# Side-chain substitutions in a nanobody designed against a Fulvivirga SnoaL-like protein

The target is a SnoaL-like domain-containing protein from Fulvivirga, possibly a single domain of it: MSYLEKEKELQTMVNTGQLMDAFEKFYAEDVVLVEPSGDKFVGKEEARKHEIEFLGKVEAFHSAGITKITSNEEEATTCAEVWMEVTFKGMDAPMKLEQVAVKQWEGDQVKHERFYFNA

The starting nanobody, numbered sequentially like the target, is: QVQLQESGGGLVQAGGSLRLSCAASGRTRGIYPMGWFRQAPGTEREFVAAIKVSGGSTYYADSVKGRFTISIDKAKNTVYLQMNSLKPEDTAVYYCAALDLYAPPDDALYWGQGTQVTVSS

The two are predicted to dock like this:
């Protein structure tokens, strides 16, 4: 029931190729996603479209993992340093995507997520 | 729209070196990887090398590892391919490519016009 345990469950689903299932299970209808560029996707419908568009660029999912994971349980905040190895359509090269995701939780649902990468 | 302009191709003797450049312009904010592909006459286009724009991580086809180096000048939005120890089988048109992670899938991949590299014996 801890936020750390919720984050681990979410990341395990992502790491086993269940990205959209994790998204539908854990993200609030009024979630806000913030990309490293500063672009925001407000609401689950816009966030879903963004996730589907990302998956539409992927030819193959190879592997994923967690490097670091932590939480502030009192503030309902989780941070995960994660990676994913994919081949994008038309690029024909496996590439490792690395990022930090900072989530604000409310109950069992993610209300805000901001991504960081020094890409 | 993103525009990619290659330069630096030419004729070189086997064992020689060339440096290719690819300058990106336009809406480059969402460009995550850039890379190089090549196509010899009668073959399919093949991957050569790629680099993450911000992080600098590099990826190489096995056929060029140890001989080619990809790099980036973030200030100029320019990716370079340093090609050393060139072989006749490296002869091809080299294309720069970029992927925009924020574009719809059908509009995400951009190509340059290509630059010819010819390696003579």
């Amino acid at each position: 029931m801890s936020y750390l345990e919720k984050e681990k469950e979410l990341q395990t689903m992502v790491n086993t190729g269940q990205l959209m299932d994790a998204f539908e299970k854990f993200y609030a209808e009024d979630v806000v996603l913030v990309e490293p560029s500063g672009d925001k996707f407000v609401g689950k419908e816009e966030a879903r479209k963004h996730e589907i568009e990302f998956l539409g660029k992927v030819e193959a999912f190879h592997s994923a993992g967690i490097t670091k994971i932590t939480s502030n349980e009192e503030e309902a905040t989780t941070c995960a340093e994660v990676w994913m190895e994919v081949t994008f359509k038309g690029m024909d090269a496996p590439m490792k995507l690395e990022q930090v995701a900072v989530k604000q939780w409310e109950g069992d649902q993610v209300k805000h997520e901001r991504f960081y990468f020094n890409a | 729209q993103v525009q990619l302009q290659e330069s630096g191709g030419g004729l070189v003797q086997a064992g020689g070196s060339l440096r290719l450049s690819c300058a990106a312009s336009g809406r480059t904010r969402g460009i995550y990887p850039m890379g190089w592909f090549r196509q010899a006459p009668g073959t399919e286009r093949e991957f050569v090398a790629a680099i993450k724009v911000s992080g600098g991580s590099t990826y190489y086809a096995d056929s060029v590892k140890g001989r080619f180096t990809i790099s980036i000048d973030k200030a100029k939005n320019t990716v370079y391919l340093q090609m050393n120890s060139l072989k006749p089988e490296d002869t091809a048109v080299y294309y720069c490519a970029a992927l925009d992670l924020y574009a719809p899938p059908d509009d995400a991949l951009y190509w340059g016009q290509g630059t010819q590299v010819t390696v003579s014996s």

All structures and binding effects here are predictions from modelled interfaces, not measurements.

## 1. Arg29→Ile, Tyr59→Phe and Ala103→Val

This candidate ranks lower than the starting design, which remains the current lead. The substitutions remove binder Arg29's salt bridge to target Asp39 and binder Tyr59's hydroxyl, which hydrogen-bonds to the target Lys96 backbone. They also add bulk where the binder's backbone meets target Lys57. No reliable complex emerges, so their effects cannot be separated.

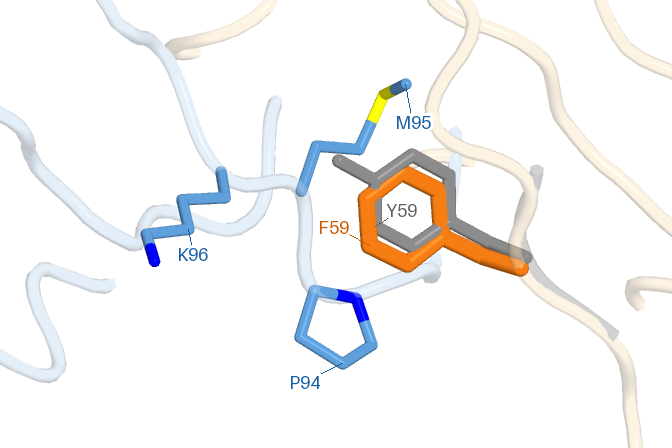
Tyr59→Phe is overlaid on the earlier pose near target Pro94, Met95 and Lys96, with the old side chain gray, the new one orange and target residues blue. Dashes in these pictures mark polar contacts in a single prediction; the description keeps to bonds found in a majority of the models.

## 2. Arg29→Asn, Ser54→Tyr and Leu101→Trp

Together these substitutions are predicted to weaken binding greatly. In the current lead, CDR2 Ser54 hydrogen-bonds to target Ala119, and CDR3 Leu101 rests against target Phe88. Large aromatic rings may crowd either site, but the model cannot place this candidate with confidence.

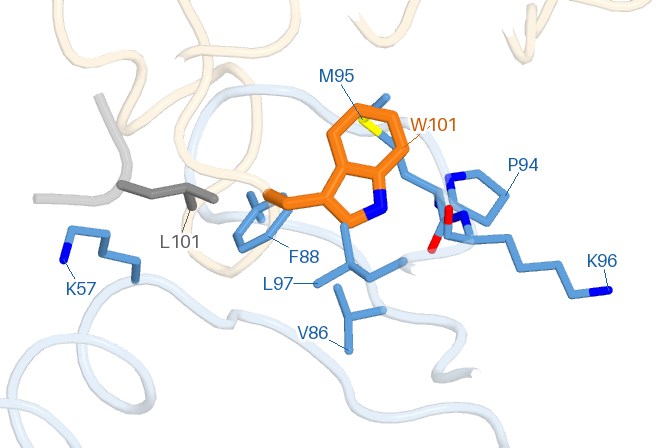
Leu101→Trp is overlaid on the earlier pose near target Lys57, Phe88 and Leu97.

## 3. Pro33→Gln

The candidate scores below the current lead. Binder Pro33, in CDR1, lies against target Met91 and Met95. Glutamine replaces its rigid, nonpolar ring with a flexible, polar chain, which may fit poorly in these surroundings, although the pose is too uncertain to tell.

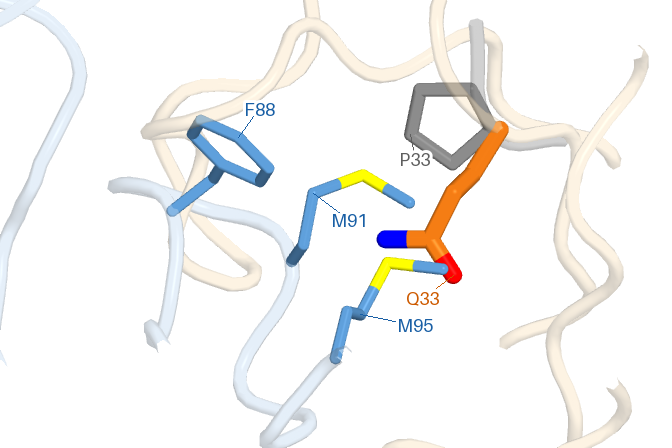
Pro33→Gln is overlaid on the earlier pose near target Phe88, Met91 and Met95.

## 4. Lys52→Asn

This CDR2 substitution is predicted to strengthen binding, and the candidate becomes the current lead. Asparagine keeps the hydrogen bond to the target Lys96 backbone but gives up the salt bridge to target Glu98. Elsewhere, binder Arg27 pairs with target Asp39 and binder Tyr32 hydrogen-bonds to the Glu98 backbone, while binder Ser54 stops pressing against target Ala119. A compact, neutral donor may let the loops settle more comfortably.

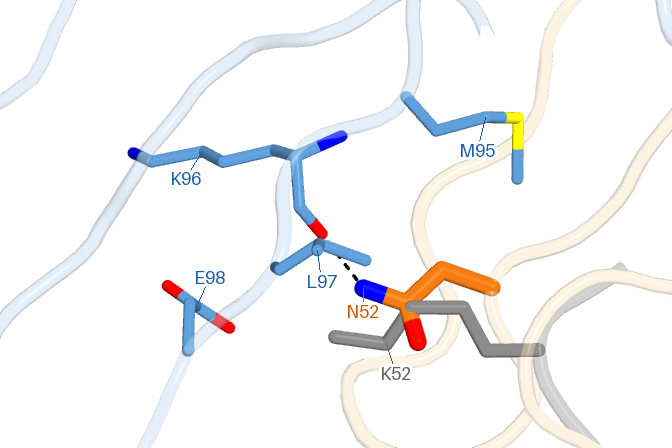
Lys52→Asn is shown beside target Met95, Lys96, Leu97 and Glu98.

## 5. Pro33→Gln, Tyr59→Lys and Pro105→Ala

By the model, this candidate is far less likely to bind. It replaces binder Pro33 against target Phe88 and Met95, binder Tyr59 against target Pro94 and Met95, and binder Pro105 against the target helix at Glu53, Gly56 and Lys57. Losing these rings together may loosen the fit, but no dependable structure confirms it.

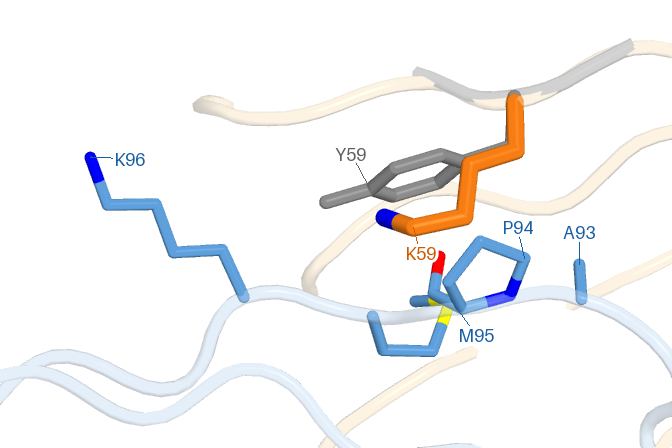
Tyr59→Lys is overlaid on the earlier pose near target Ala93, Pro94, Met95 and Lys96.

## 6. Arg29→Ser and Pro105→Ala

The pair ranks lower than the current lead. Binder Ser29 only grazes target Ser37, to whose backbone arginine was hydrogen-bonded. Unlike proline, binder Ala105 has a backbone NH, and it hydrogen-bonds to target Glu53. It still touches target Gly56 but no longer Lys57, so the new bond may not repay the lost contacts.

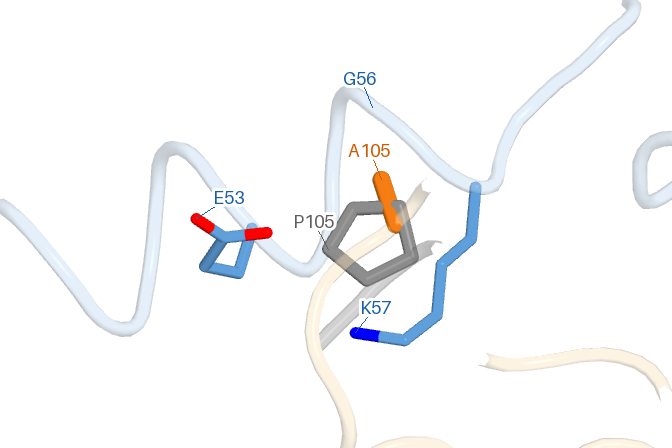
Pro105→Ala is shown beside target Glu53, Gly56 and Lys57.

## 7. Arg29→Val, Tyr59→Arg and Leu101→Ile

Predicted binding weakens sharply. Valine cannot reproduce binder Arg29's hydrogen bond to target Ser37, arginine brings charge beside target Pro94 and Met95, and isoleucine changes the branching next to target Phe88. With the complex unresolved, any of these could be responsible.

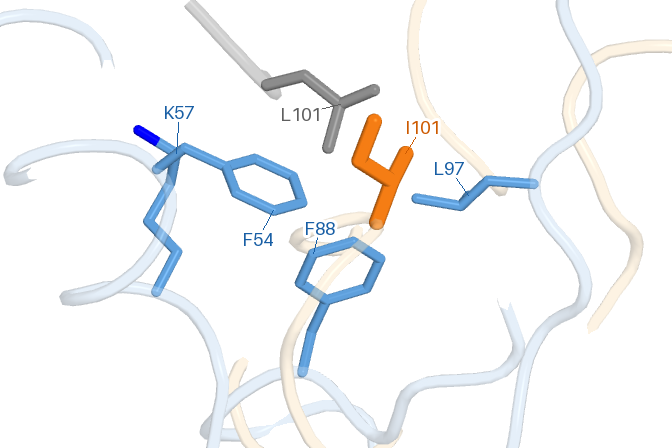
Leu101→Ile is overlaid on the earlier pose near target Phe54, Lys57, Phe88 and Leu97.

## 8. Tyr102→Arg

This CDR3 substitution scores below the current lead. Binder Tyr102 spreads its ring across target Glu35, Ser37, His50 and Phe117, whereas arginine makes only a salt bridge to target Asp39. Broad aromatic contact appears to be worth more here than an exposed charge pair.

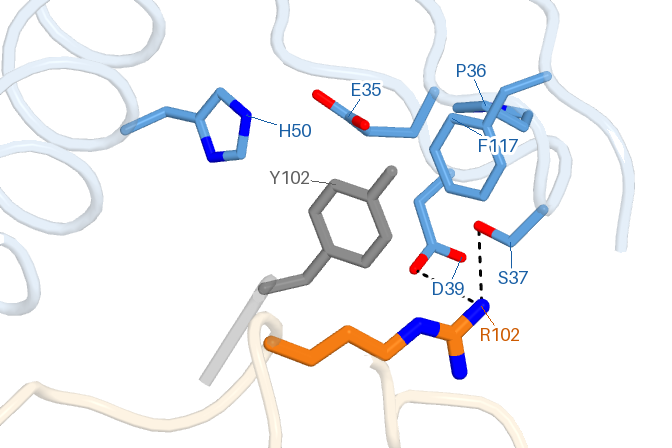
Tyr102→Arg is shown among target Glu35, Ser37, Asp39, His50 and Phe117.

## 9. Pro33→Gln and Pro105→Ala

The model rates this candidate less likely to bind. The pose shifts, leaving binder Gln33 against target Met95 but not Phe88, and moving binder Ala105 from the helix to the fringe of target residues 89–91. Despite some new contacts, the Arg27 salt bridge and Asn52 hydrogen bond of the binder disappear, and its Arg29 approaches the like charge of target Arg114. The rearrangement plausibly explains the decline.

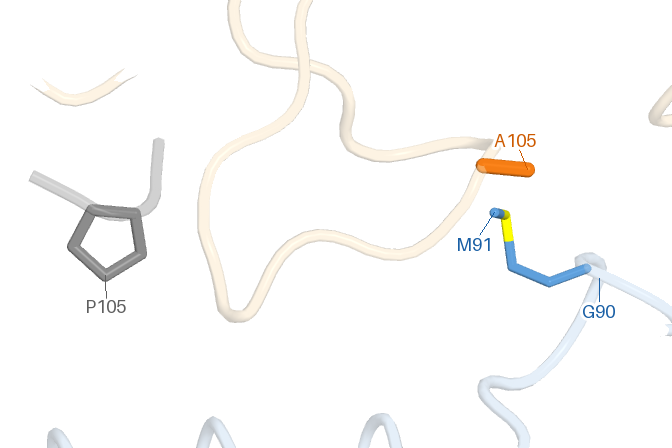
Pro105→Ala is shown near target Gly90 and Met91, with the old binder overlaid on the new pose.

## 10. Arg29→Ile

On its own, this CDR1 substitution ranks far lower than the current lead. Isoleucine cannot supply arginine's hydrogen bond to the target Ser37 backbone, and the model finds no convincing complex. Serine lost that bond in candidate 6 yet kept a defined pose, so a branched, hydrophobic side chain may itself be unsuitable here.

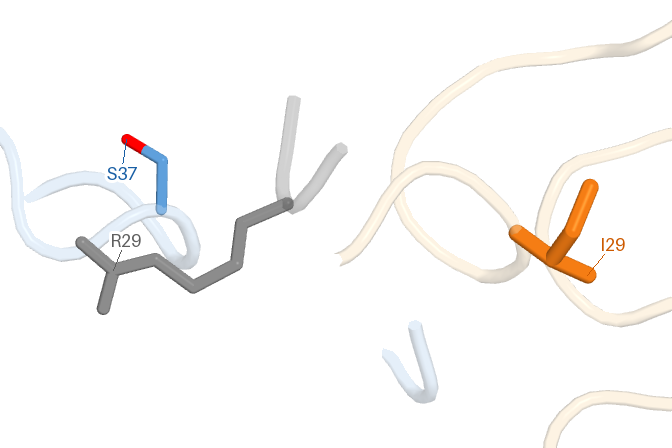
Arg29→Ile is overlaid on the earlier pose beside target Ser37.

## 11. Leu109→Phe

Phenylalanine at this CDR3 position is predicted to weaken binding. It retains leucine's contacts with target Gly90 and Met91 and adds Lys89, while binder Phe37 reaches target Gly90 and binder Tyr102 reaches target Pro36. These gains do not explain the outcome, and they show that more contact need not mean a better design.

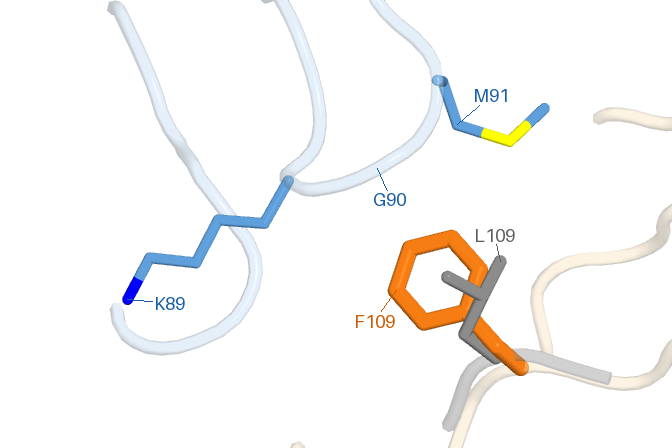
Leu109→Phe is shown beside target Lys89, Gly90 and Met91.

## 12. Tyr59→Phe

The candidate scores about level with the current lead, which is retained. Without its hydroxyl, binder residue 59 loses the hydrogen bond to target Lys96, and its ring lies against target Ala93 and Pro94 instead of Pro94 and Met95. That bond therefore seems dispensable.

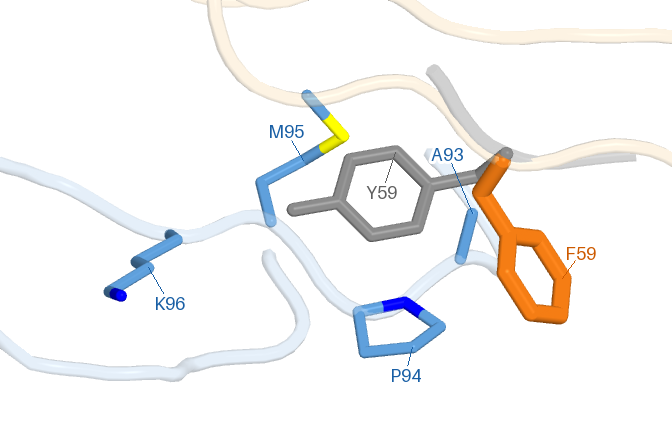
Tyr59→Phe is shown beside target Ala93, Pro94, Met95 and Lys96.

## 13. Pro33→Gln, Asn52→Lys and Val53→Trp

This combination ranks lower. In a shifted pose, binder Lys52 regains target Glu98 but lacks the bond to the Lys96 backbone. Binder Trp53 reaches target Ala119, whereas valine had no consistent partner. Binder Gln33 merely brushes target Met95, and binder Leu99 leaves target Phe88. Poorer coverage of this hydrophobic patch may outweigh the additions.

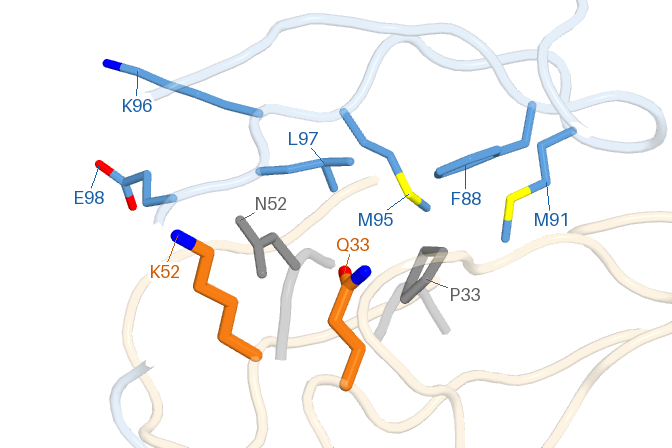
Asn52→Lys and Pro33→Gln are shown near target Phe88, Met95, Lys96 and Glu98.

## 14. Arg29→Ser and Tyr32→Ile

These CDR1 substitutions score above the current lead, and both are carried forward. Binder Ser29 again makes little contact with target Ser37. Binder Ile32 keeps target Phe117 but loses tyrosine's contact with Leu97 and its bond to the Glu98 backbone. The contacts do not account for the gain, though it shows that arginine is not essential at position 29.

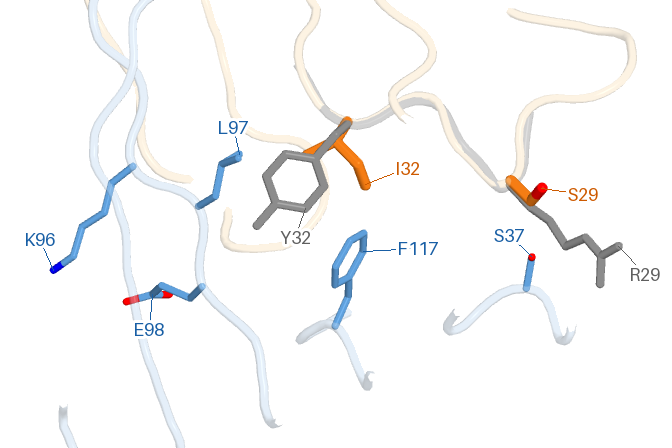
Tyr32→Ile and Arg29→Ser are shown near target Ser37, Leu97, Glu98 and Phe117.

## 15. Gly55→Ser, Tyr59→Lys and Pro105→Ala

By the model, this candidate is more likely to bind, and it becomes the current lead. Binder Ser55 has no lasting target contact, and binder Lys59 touches target Ala93 in place of residues 94–96. Binder Ala105 again forms its backbone hydrogen bond to target Glu53. That bond may help, but it also appeared in the lower-ranked candidate 6, and no substitution here can be credited alone.

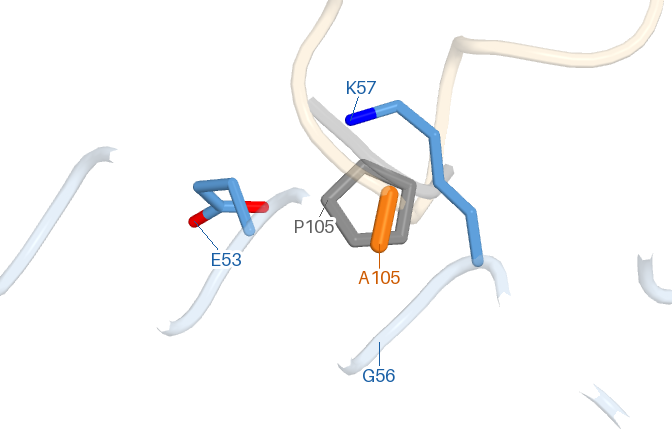
Pro105→Ala is shown against the target helix at Glu53, Gly56 and Lys57.

## 16. Asn52→Glu

Glutamate is predicted to weaken binding. It touches target Met95, as asparagine does, and adds Leu97, but loses the hydrogen bond to the target Lys96 backbone. A carboxylate cannot donate to a backbone carbonyl, and its charge may also be unwelcome near target Glu98.

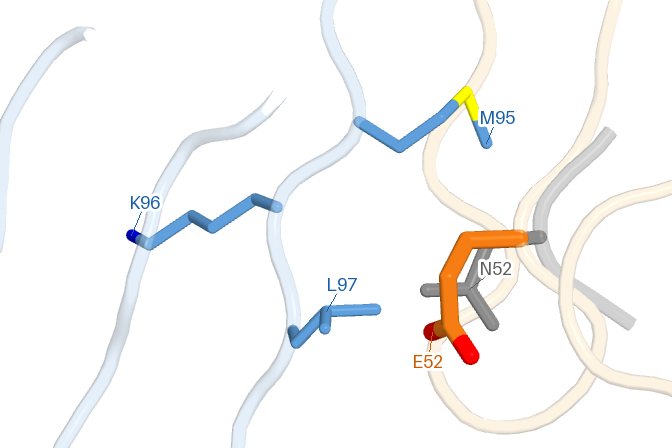
Asn52→Glu is shown beside target Met95, Lys96 and Leu97.

## 17. Pro33→Gln

The substitution now ranks higher and enters the current lead. Binder Gln33 lies along target Met91 and Met95 and hydrogen-bonds to the Ala93 backbone. Binder Ile32 takes up proline's former contact with target Phe88 and also reaches Met95. Binder Leu101 gains target Phe54, while binder Tyr102 loses target Glu35. Every earlier Gln33 candidate carried Tyr32, so isoleucine may be what accommodates glutamine, although other positions have changed too.

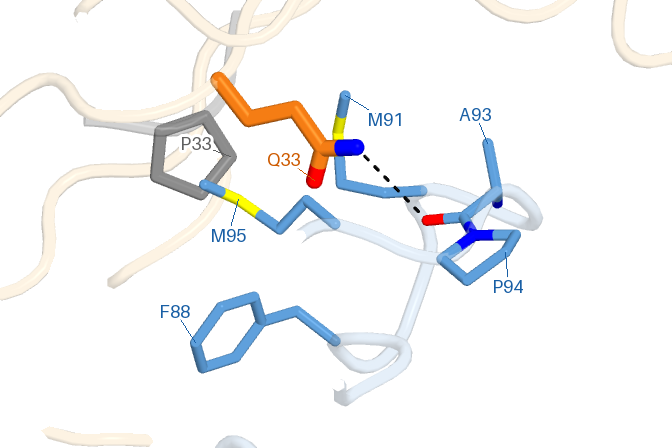
Pro33→Gln is shown among target Phe88, Met91, Ala93 and Met95.

## 18. Gln33→Val and Ala103→Tyr

The pair scores far below the current lead. Valine cannot make glutamine's hydrogen bond to target Ala93, and tyrosine adds bulk where the binder's backbone bonds to target Lys57. Either could disrupt the interface, and the predicted structure is too doubtful to distinguish them.

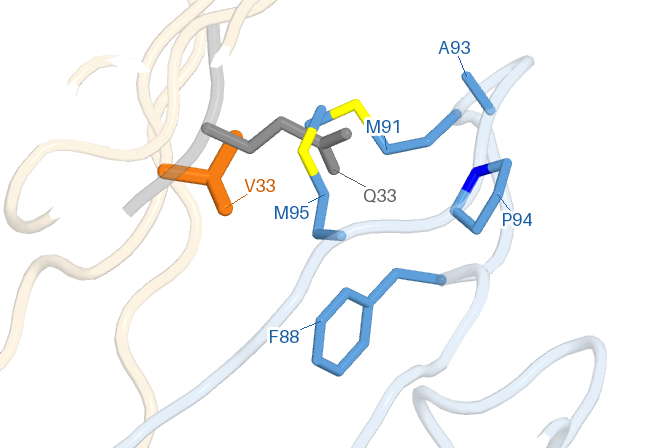
Gln33→Val is overlaid on the earlier pose near target Met91, Ala93 and Met95.

## 19. Met34→Val, Leu99→Met and Leu109→Pro

These substitutions are predicted to strengthen binding, and all are kept. Binder Met99 retains target Phe88 and Met91 and extends to Lys57. Binder Pro109 preserves contact with target Gly90 and Met91, while binder residue 34 stays peripheral. Binder Tyr102 trades target Phe117 for Glu35, and binder Leu101 leaves target Phe88. Methionine's reach or proline's rigidity may help, but neither is tested alone.

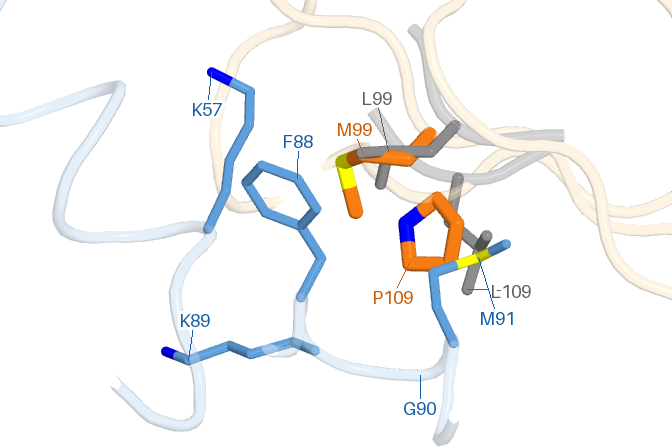
Leu99→Met and Leu109→Pro are shown near target Lys57, Phe88, Gly90 and Met91.

## What the target wants from a binder

Candidate 19 is the best design overall, ranking far higher than the start, with a confidently predicted interface. Its sequence is: QVQLQESGGGLVQAGGSLRLSCAASGRTSGIIQVGWFRQAPGTEREFVAAINVSSGSTKYADSVKGRFTISIDKAKNTVYLQMNSLKPEDTAVYYCAAMDLYAPADDAPYWGQGTQVTVSS

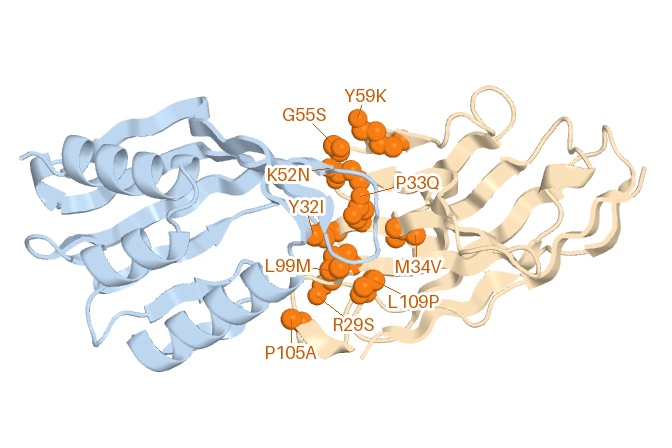
The final complex is shown with the target pale blue, the binder pale orange and side chains that differ from the start as orange spheres.

The predictions favor close, largely nonpolar coverage of target Phe88, Met91 and Met95, provided by binder Ile32, Gln33 and Met99. Binder Pro109 and the framework residues Phe37 and Phe47 cover the adjoining target loop from Gly90 to Ala93. Along this stretch, neutral amides suit the target's exposed backbone: binder Asn52 bonds to Lys96, and binder Gln33, in the right surroundings, to Ala93.

At the target helix, the favored design uses CDR3 backbone hydrogen bonds, from Leu101 and Ala103 to target Lys57 and from Ala105 to target Glu53. Leucine at binder position 101 also meets target Phe54 and Phe117, and tyrosine is preferred to arginine at 102. At the edges, binder Arg27 pairs with target Asp39 and binder Ser54 bonds to target Asn118.

The predictions disfavor isoleucine at binder position 29, charge at 52 and phenylalanine at 109. Bulkier residues at 54, 101 and 103 are also suspect, though they appear only in combinations. Added salt bridges do not reliably help, and a substitution that ranks lower in one background can rank higher once its neighbours change.